# Design review: a minibinder for a DUF1579 domain-containing protein

Target, a DUF1579 domain-containing protein from Bacteroidota: MKILWVISAVLILSTSCTTQGKEKTAETAGLNHMTKDYGSLGKDAPKETEQWGQLAGEWECISKDLDRRDKENPQWYSNRATWQWEYVLGGHAVLNRYWQEDNSPNPVTKDFFATGIFIFNPKTSLWEAVVLNTRAHRISSKFQASFKDGKIEMHDGSGTWLVTFFNIKKNSFDWKYEVLKEDGGWKSISEISAKRKHKIGEFNI

Starting binder: MTEKEKKLYALLKAFRKFMATIPKDNPPDYLKLLEKLKSIIDEIEEKGVTKENTKKFFDALEDLHDEYKKPFVR

Predicted structure:
């Protein structure tokens, strides 16, 4: 009885070693397919950097935008987009890259690419941001943001628009751009729903 | 003064303060839109709130959002 047990244990170990080696090779290949490094929190960075840094990775987005170029006939359109968020500056800041698909029906957004850099200021407990895009080729005013109740709210201090990152989950988040209406209410004119692409540990070859 | 008018004057005061923070090295077209908005605010503060000047303000604000803000904040 004990001798049969020892023989079975040796066979199991030999099979496990072979399987383990093959699994390590497959895991390494899968990791190579996910080689884009989106960074991590800096060793000495404020912990609040993770408020935005939790978005690090690549996101498949559905963008819905109110096209107001014809003010007499405004129309909604929907486009697919890719949004990347990355720790930069040694993990003290985050940077984004955003672009819509080239097959957009709106020729004005055909070459639309956007980037921004975002840093938490521990003296004010606010985020500070600068953003750029290829449609306008200009630096806008400096933006500020805060994290409250699981949401990131960004503005320029004008009181006339608000960007909100909300419903923030490990693998999804929502975004909206709201403008102030004459009646004092808010109107959403751009919305994004984001789903994380190629999570660590879910890479399928 | 109505609550709606109070809120509008508070917005105009805040927006004037915001415009004072804008660097002069911004694009000329953006600065011209801000100057137009400033002029409309001056009219509202001098002559009082009317349907016409309120509409002018929000129409100019819409131009600002369409041209310089919406594509900028992604």
């Amino acid at each position: 009885m004990k001798i049969l047990w020892v023989i079975s244990a040796v066979l199991i170990l030999s099979t496990s070693c072979t399987t383990q080696g093959k699994e390590k090779t497959a895991e390494t290949a899968g990791l190579n397919h996910m080689t884009k490094d989106y960074g991590s929190l800096g060793k000495d960075a404020p912990k609040e950097t993770e408020q935005w840094g939790q978005l690090a990775g690549e996101w498949e987005c559905i963008s819905k935008d109110l096209d107001r170029r014809d003010k007499e006939n405004p129309q909604w359109y929907s486009n697919r987009a890719t949004w990347q968020w990355e720790y930069v500056l040694g993990g003290h800041a985050v940077l984004n890259r955003y672009w819509q698909e080239d097959n957009s029906p709106n020729p004005v957004t055909k070459d639309f690419f956007a980037t921004g850099i975002f840093i938490f200021n521990p003296k004010t407990s606010l985020w500070e941001a600068v953003v750029l895009n290829t449609r306008a080729h200009r630096i806008s005013s400096k933006f500020q943001a805060s994290f409250k109740d699981g949401k990131i709210e960004m503005h320029d201090g004008s009181g006339t628009w608000l960007v909100t990152f909300f419903n923030i989950k490990k693998n999804s988040f929502d975004w909206k751009y709201e403008v102030l209406k004459e009646d004092g209410g808010w109107k959403s004119i751009s919305e994004i729903s984001a789903k994380r692409k190629h999570k660590i540990g879910e890479f399928n070859i | 003064m109505t609550e709606k008018e109070k809120k509008l004057y508070a917005l105009l005061k805040a927006f004037r303060k915001f415009m004072a923070t804008i660097p002069k090295d911004n694009p000329p077209d953006y600065l011209k839109l801000l100057e137009k908005l400033k002029s409309i605010i001056d009219e509202i503060e001098e002559k009082g709130v009317t349907k016409e000047n309120t509409k002018k303000f929000f129409d100019a604000l819409e131009d600002l959002h369409d041209e310089y803000k919406k594509p900028f904040v992604r």

All structures here, and all judgments of whether a change strengthens, weakens or preserves binding, are computed rather than measured.

Candidate 1. Compared with the starting binder, the one carrying Y68H shows a gain in predicted affinity. Y68, in helix 3, only grazes target R138, and histidine has no lasting target partner. Binder H65, D66 and V73 each give up an interaction, so the contacts do not explain the gain. This candidate becomes the template, the best design so far and the base for further changes.

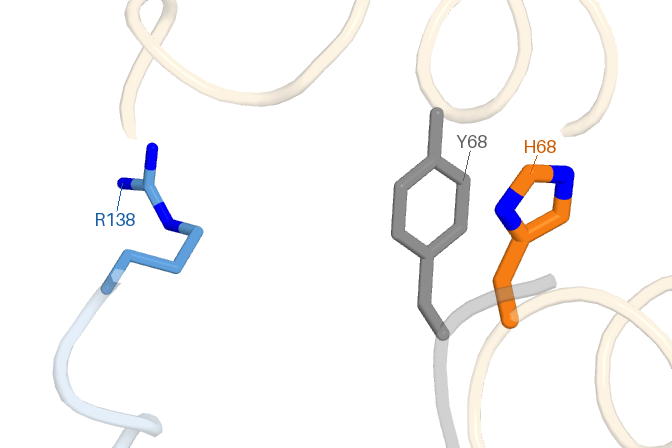
Y68H beside target R138, with the old side chain gray, the new one orange and target residues blue. Only one of the repeated predictions is pictured each time, with dashes for its possible hydrogen bonds; the text counts only contacts that most of the models share.

Candidate 2. With K4D, the binder is predicted to underperform the template. K4, in helix 1, brushes target E182, while aspartate makes no stable contact, and binder F72 loses target V131. Replacing a positive charge with a negative one near a glutamate may be unfavorable. K4 stays.

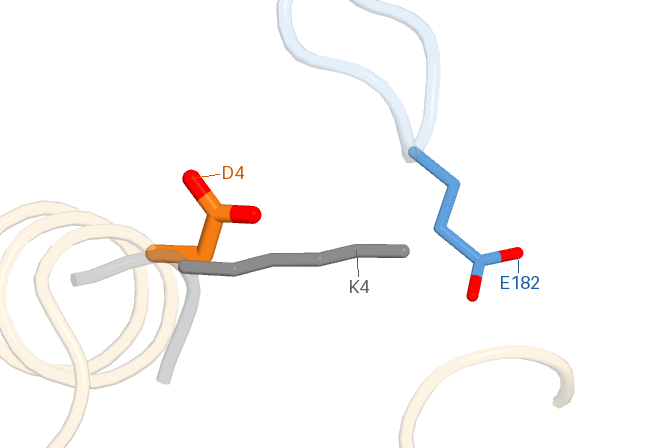
K4D with target E182.

Candidate 3. Prediction places F18H level with the template. F18, in helix 1, lies against target D156 and S158. Histidine keeps both contacts and adds a hydrogen bond to D156, suggesting that either flat ring suits this polar loop. The change is not carried forward.

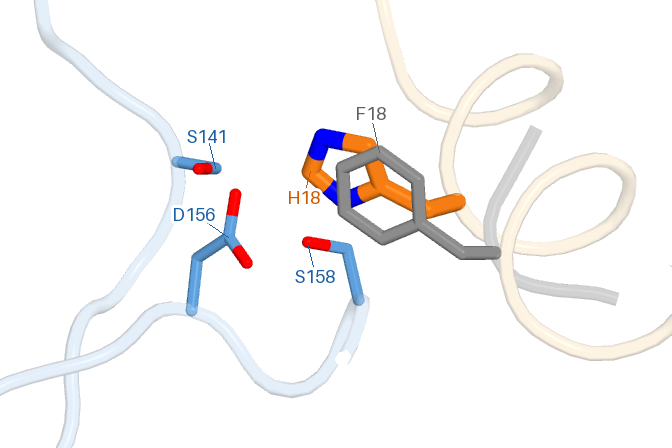
F18H with target S141, D156 and S158.

Candidate 4. The D63W variant is expected to bind about as well as the template. D63, in helix 3, forms salt bridges with target R68 and K71, whereas tryptophan finds no steady partner. Those bridges may be dispensable, or their loss may be offset by a regained hydrogen bond from binder H65 to the backbone of target T160. The template keeps D63.

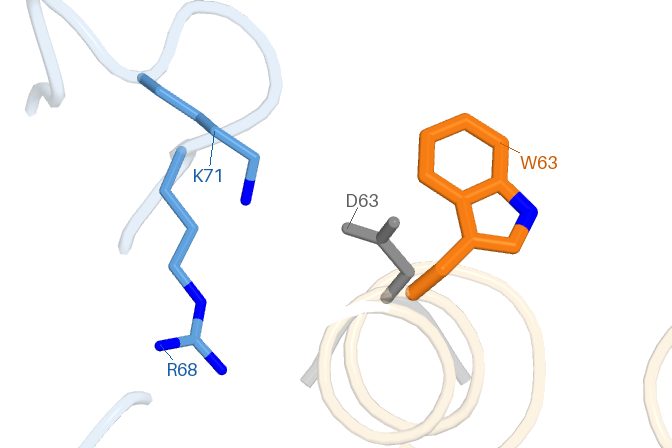
D63W with target R68 and K71.

Candidate 5. Relative to the template, the binder carrying L11G and F15H shows a large loss of predicted affinity. In helix 1, L11 rests on target L180, and F15 on target S158 and T160. Glycine gives up L180, histidine retains only T160, and the binder shifts on the target. Lost hydrophobic packing and glycine's tendency to loosen helices are plausible causes, though neither change is tested alone. Both are dropped.

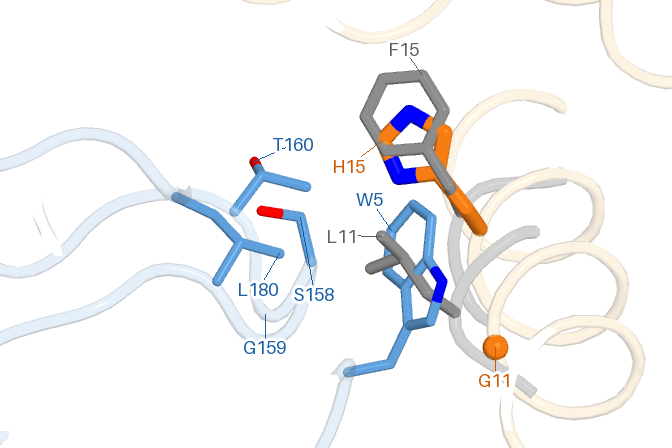
L11G and F15H with target residues including S158, T160 and L180.

Candidate 6. With V73F, the modelled binder falls short of the template. V73, in the C-terminal loop, sits among target W161, V163, W175 and Y177. Phenylalanine reaches target F143 but leaves W175, and neighboring binder F72 loses target V131 and S140. The ring is probably too bulky to fit this aromatic patch without disturbing the tail, and valine stays.

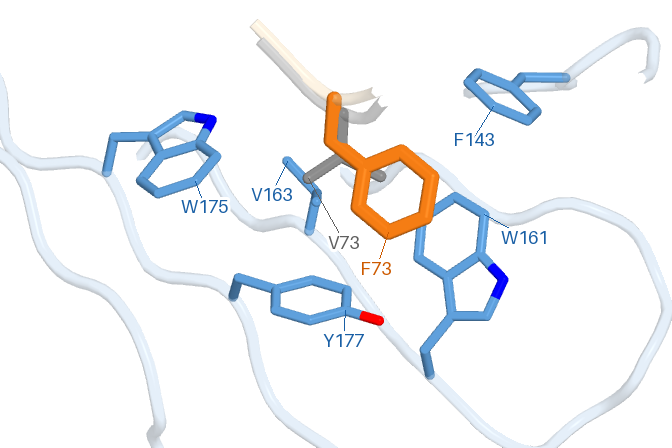
V73F with target F143, W161, V163, W175 and Y177.

Candidate 7. K70Y ranks below the template in predicted binding. K70, late in helix 3, lies along target Y177, I189 and S190 and hydrogen-bonds to the backbone of target L66. Tyrosine holds none of these, the binder moves, and its P71 loses a backbone hydrogen bond to target N133. A rigid ring seems a poor substitute for a slender, flexible chain with a polar tip. K70 is retained.

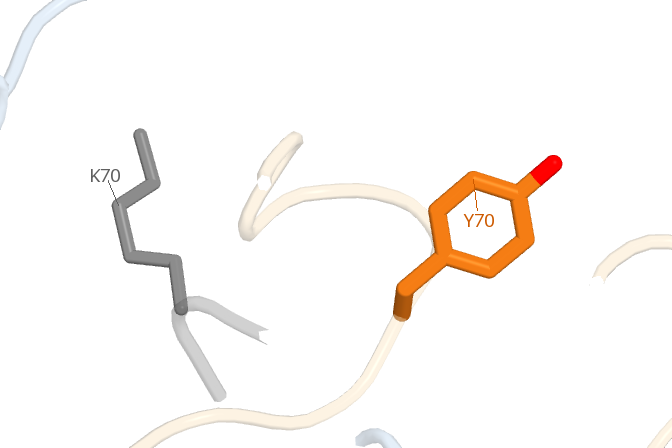
K70Y, with the old binder laid onto the new pose and no target residue near enough to draw.

Candidate 8. The F58K variant is expected to bind far worse than the template. F58, in helix 3, covers target L180, K181 and E182, but lysine only skims E182. The binder repositions, and its L61 and E62 lose target T160 and K187, respectively. New salt bridges elsewhere do not compensate, which suggests that the ring's broad nonpolar face anchors this helix. F58 stays.

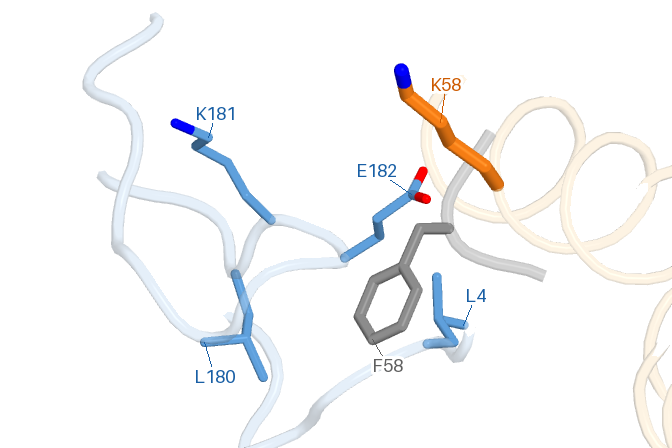
F58K with target residues including L180, K181 and E182.

Candidate 9. Against the template, the binder carrying P71N gains predicted affinity. P71, near the end of helix 3, touches target V108 and F112, and asparagine keeps only its backbone hydrogen bond to target N133. Binder H68 now meets target W161 and hydrogen-bonds to Y177, and binder D66 regains its salt bridge to target R68. Meanwhile binder K69 releases target D156, and binder K70 releases target L66 and Y177. Removing proline's constraint may let the whole segment settle differently. This candidate becomes the template.

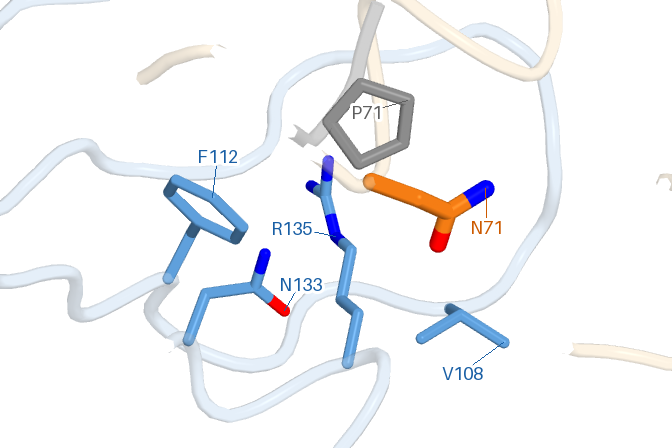
P71N with target V108, F112, N133 and R135.

Candidate 10. With F15M and K69N together, the binder is predicted to trail the template. Methionine keeps target T160 but loses S158. K69, in helix 3, has taken over much of K70's former site, contacting target Y177 and I189 and hydrogen-bonding to the backbones of L66 and I189. The shorter asparagine keeps Y177 and bonds to target S190 instead. Either the missing ring or the reduced reach could be responsible, and neither change is kept.

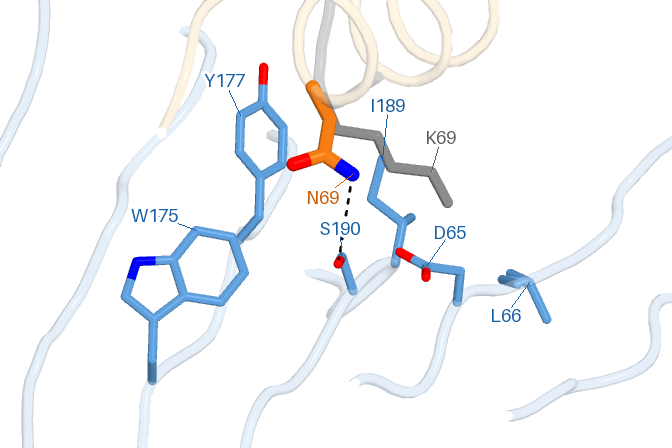
K69N with target residues including L66, Y177, I189 and S190.

Candidate 11. Computation puts D25Y with E62I on a par with the template. In a binder loop, D25 forms a salt bridge with target R138, which tyrosine exchanges for packing and a backbone hydrogen bond. In helix 3, E62 pairs with target R68 and K187, while isoleucine merely rests against R68. The changes may each be neutral or may cancel, and the template takes neither.

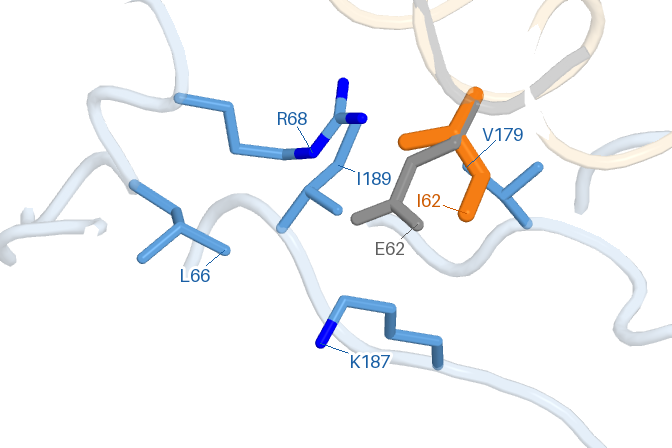
E62I with target L66, R68, V179, K187 and I189.

Candidate 12. The variant with N26M and L61N is expected to bind much as the template does. Loop position 26 still touches target R138, and position 61 in helix 3 still touches target T160. Since both contacts survive a switch in polarity, they appear undemanding about chemistry. The template is unchanged.

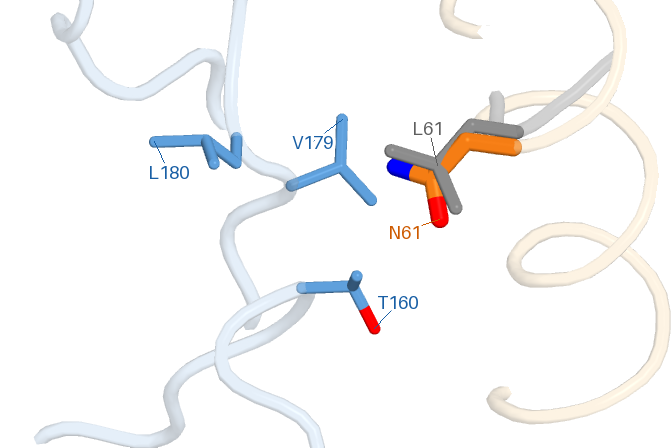
L61N with target T160, V179 and L180.

Candidate 13. Compared with the template, the binder carrying E62Y loses predicted affinity. Tyrosine lies against target R68, K187 and I189 but cannot form glutamate's salt bridges, and binder R74 loses hydrogen bonds to target S63 and S190. Candidate 11 gives up the same bridges at no net cost, although alongside another change, so the ring's bulk may matter as well as the missing charge. E62 stays.

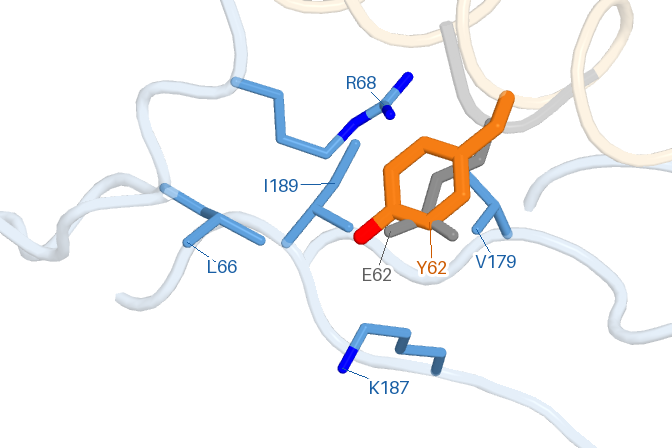
E62Y with target L66, R68, V179, K187 and I189.

Candidate 14. With D66T and R74Y, the binder is predicted to outperform the template. In helix 3, threonine gives up D66's salt bridge and scarcely reaches target R68. The terminal R74 has a salt bridge to target D65 and hydrogen bonds to S63, Q100 and S190. Tyrosine drops these, keeps contact with target Y98 and W175, adds W83, A114 and V131, and hydrogen-bonds to N96. Binder D59 also gains salt bridges to target R68 and K71. Filling a largely hydrophobic pocket is an appealing explanation, but neither change is isolated. Both enter the template.

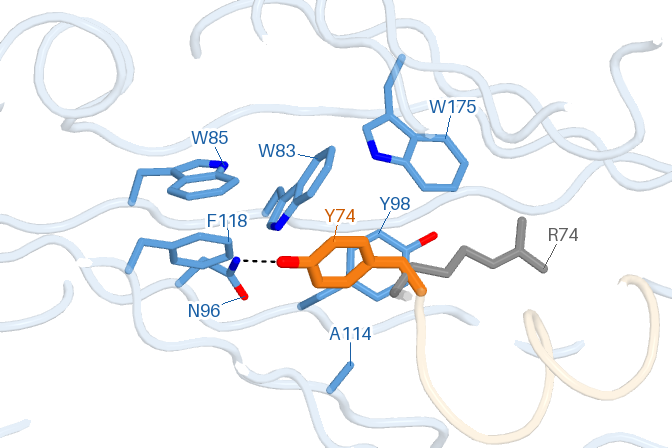
R74Y with target residues including W83, N96, Y98, A114 and W175.

Candidate 15. F15Y with K70Q ranks level with the template in predicted binding. Tyrosine preserves a ring against target T160 and recovers S158. K70 by now rests on target R135 with a backbone hydrogen bond to N133, and glutamine keeps both while adding target V108. Both replacements roughly preserve shape, which may be why they are tolerated, even though binder Y74 loses its bond to target N96. Neither is adopted.

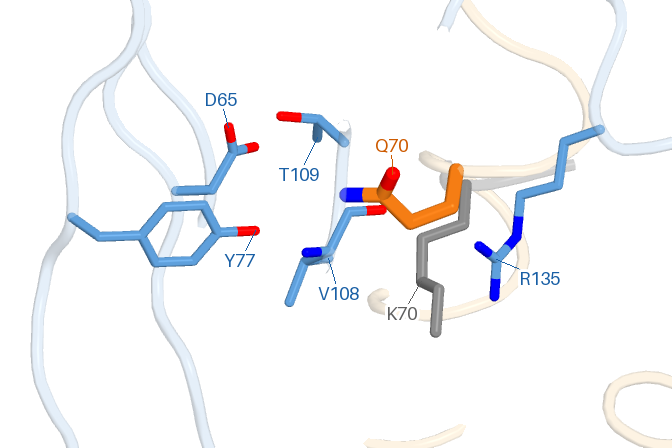
K70Q with target residues including V108, T109 and R135.

Candidate 16. The Y74F variant is expected to bind about the same as the template. Without the hydroxyl, the hydrogen bond to target N96 disappears. The ring remains against target Y98, A114 and W175, trading W83 and V131 for F112 and I192. Aromatic packing therefore seems to matter more here than the hydrogen bond. Y74 stays.

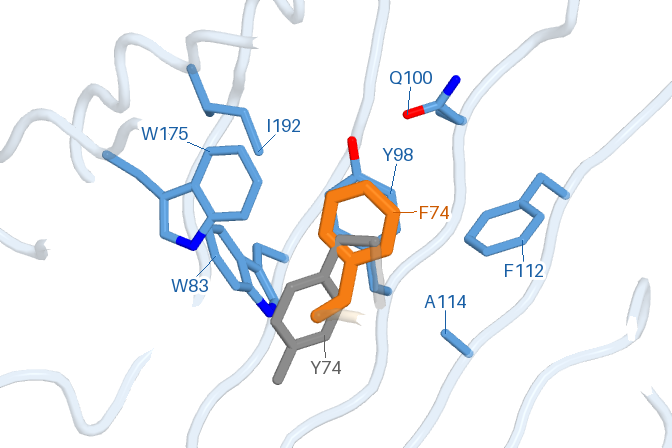
Y74F with target residues including Y98, F112, A114, W175 and I192.

The best design overall is candidate 14, which carries D66T, Y68H, P71N and R74Y and is predicted to bind far better than the starting binder.

Final binder: MTEKEKKLYALLKAFRKFMATIPKDNPPDYLKLLEKLKSIIDEIEEKGVTKENTKKFFDALEDLHTEHKKNFVY

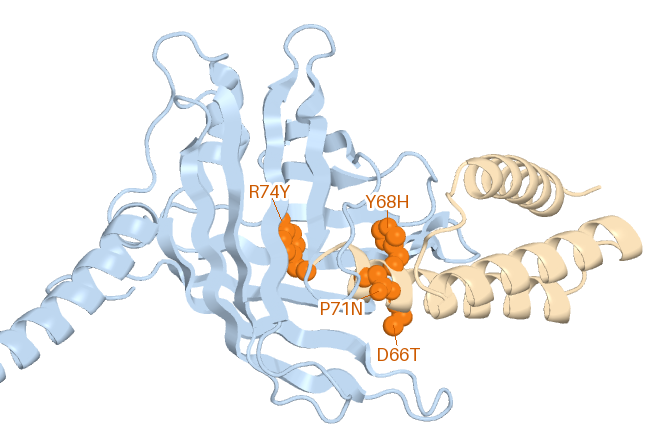
The final complex, with the target pale blue, the binder pale orange and the side chains that differ from the start as orange spheres.

The predictions favor a binder that lays nonpolar side chains on target S158 to T160 and L180 to E182, and tucks its tail against the target's aromatic strands. Binder F58 has the clearest support as an anchor. L11 and F15 are supported only by paired changes, which point toward keeping leucine at 11 and phenylalanine or tyrosine at 15. In the tail, they favor a compact hydrophobic residue at 73 and an aromatic ring at 74, with or without a hydroxyl.

Near the end of helix 3, the preferred models have histidine at 68, asparagine in place of proline at 71, and long, flexible polar residues at 69 and 70. Binder H65, never varied, sits among target T160, W161, Y177 and V179. Binder D59, E62 and D63 complement target R68, K71 and K187, although not every salt bridge appears necessary. Binder positions 18, 26, 61 and 63 tolerate the replacements tried. The predictions argue against lysine at 58, aspartate at 4, glycine at 11 combined with histidine at 15, and bulky rings at 62, 70 or 73.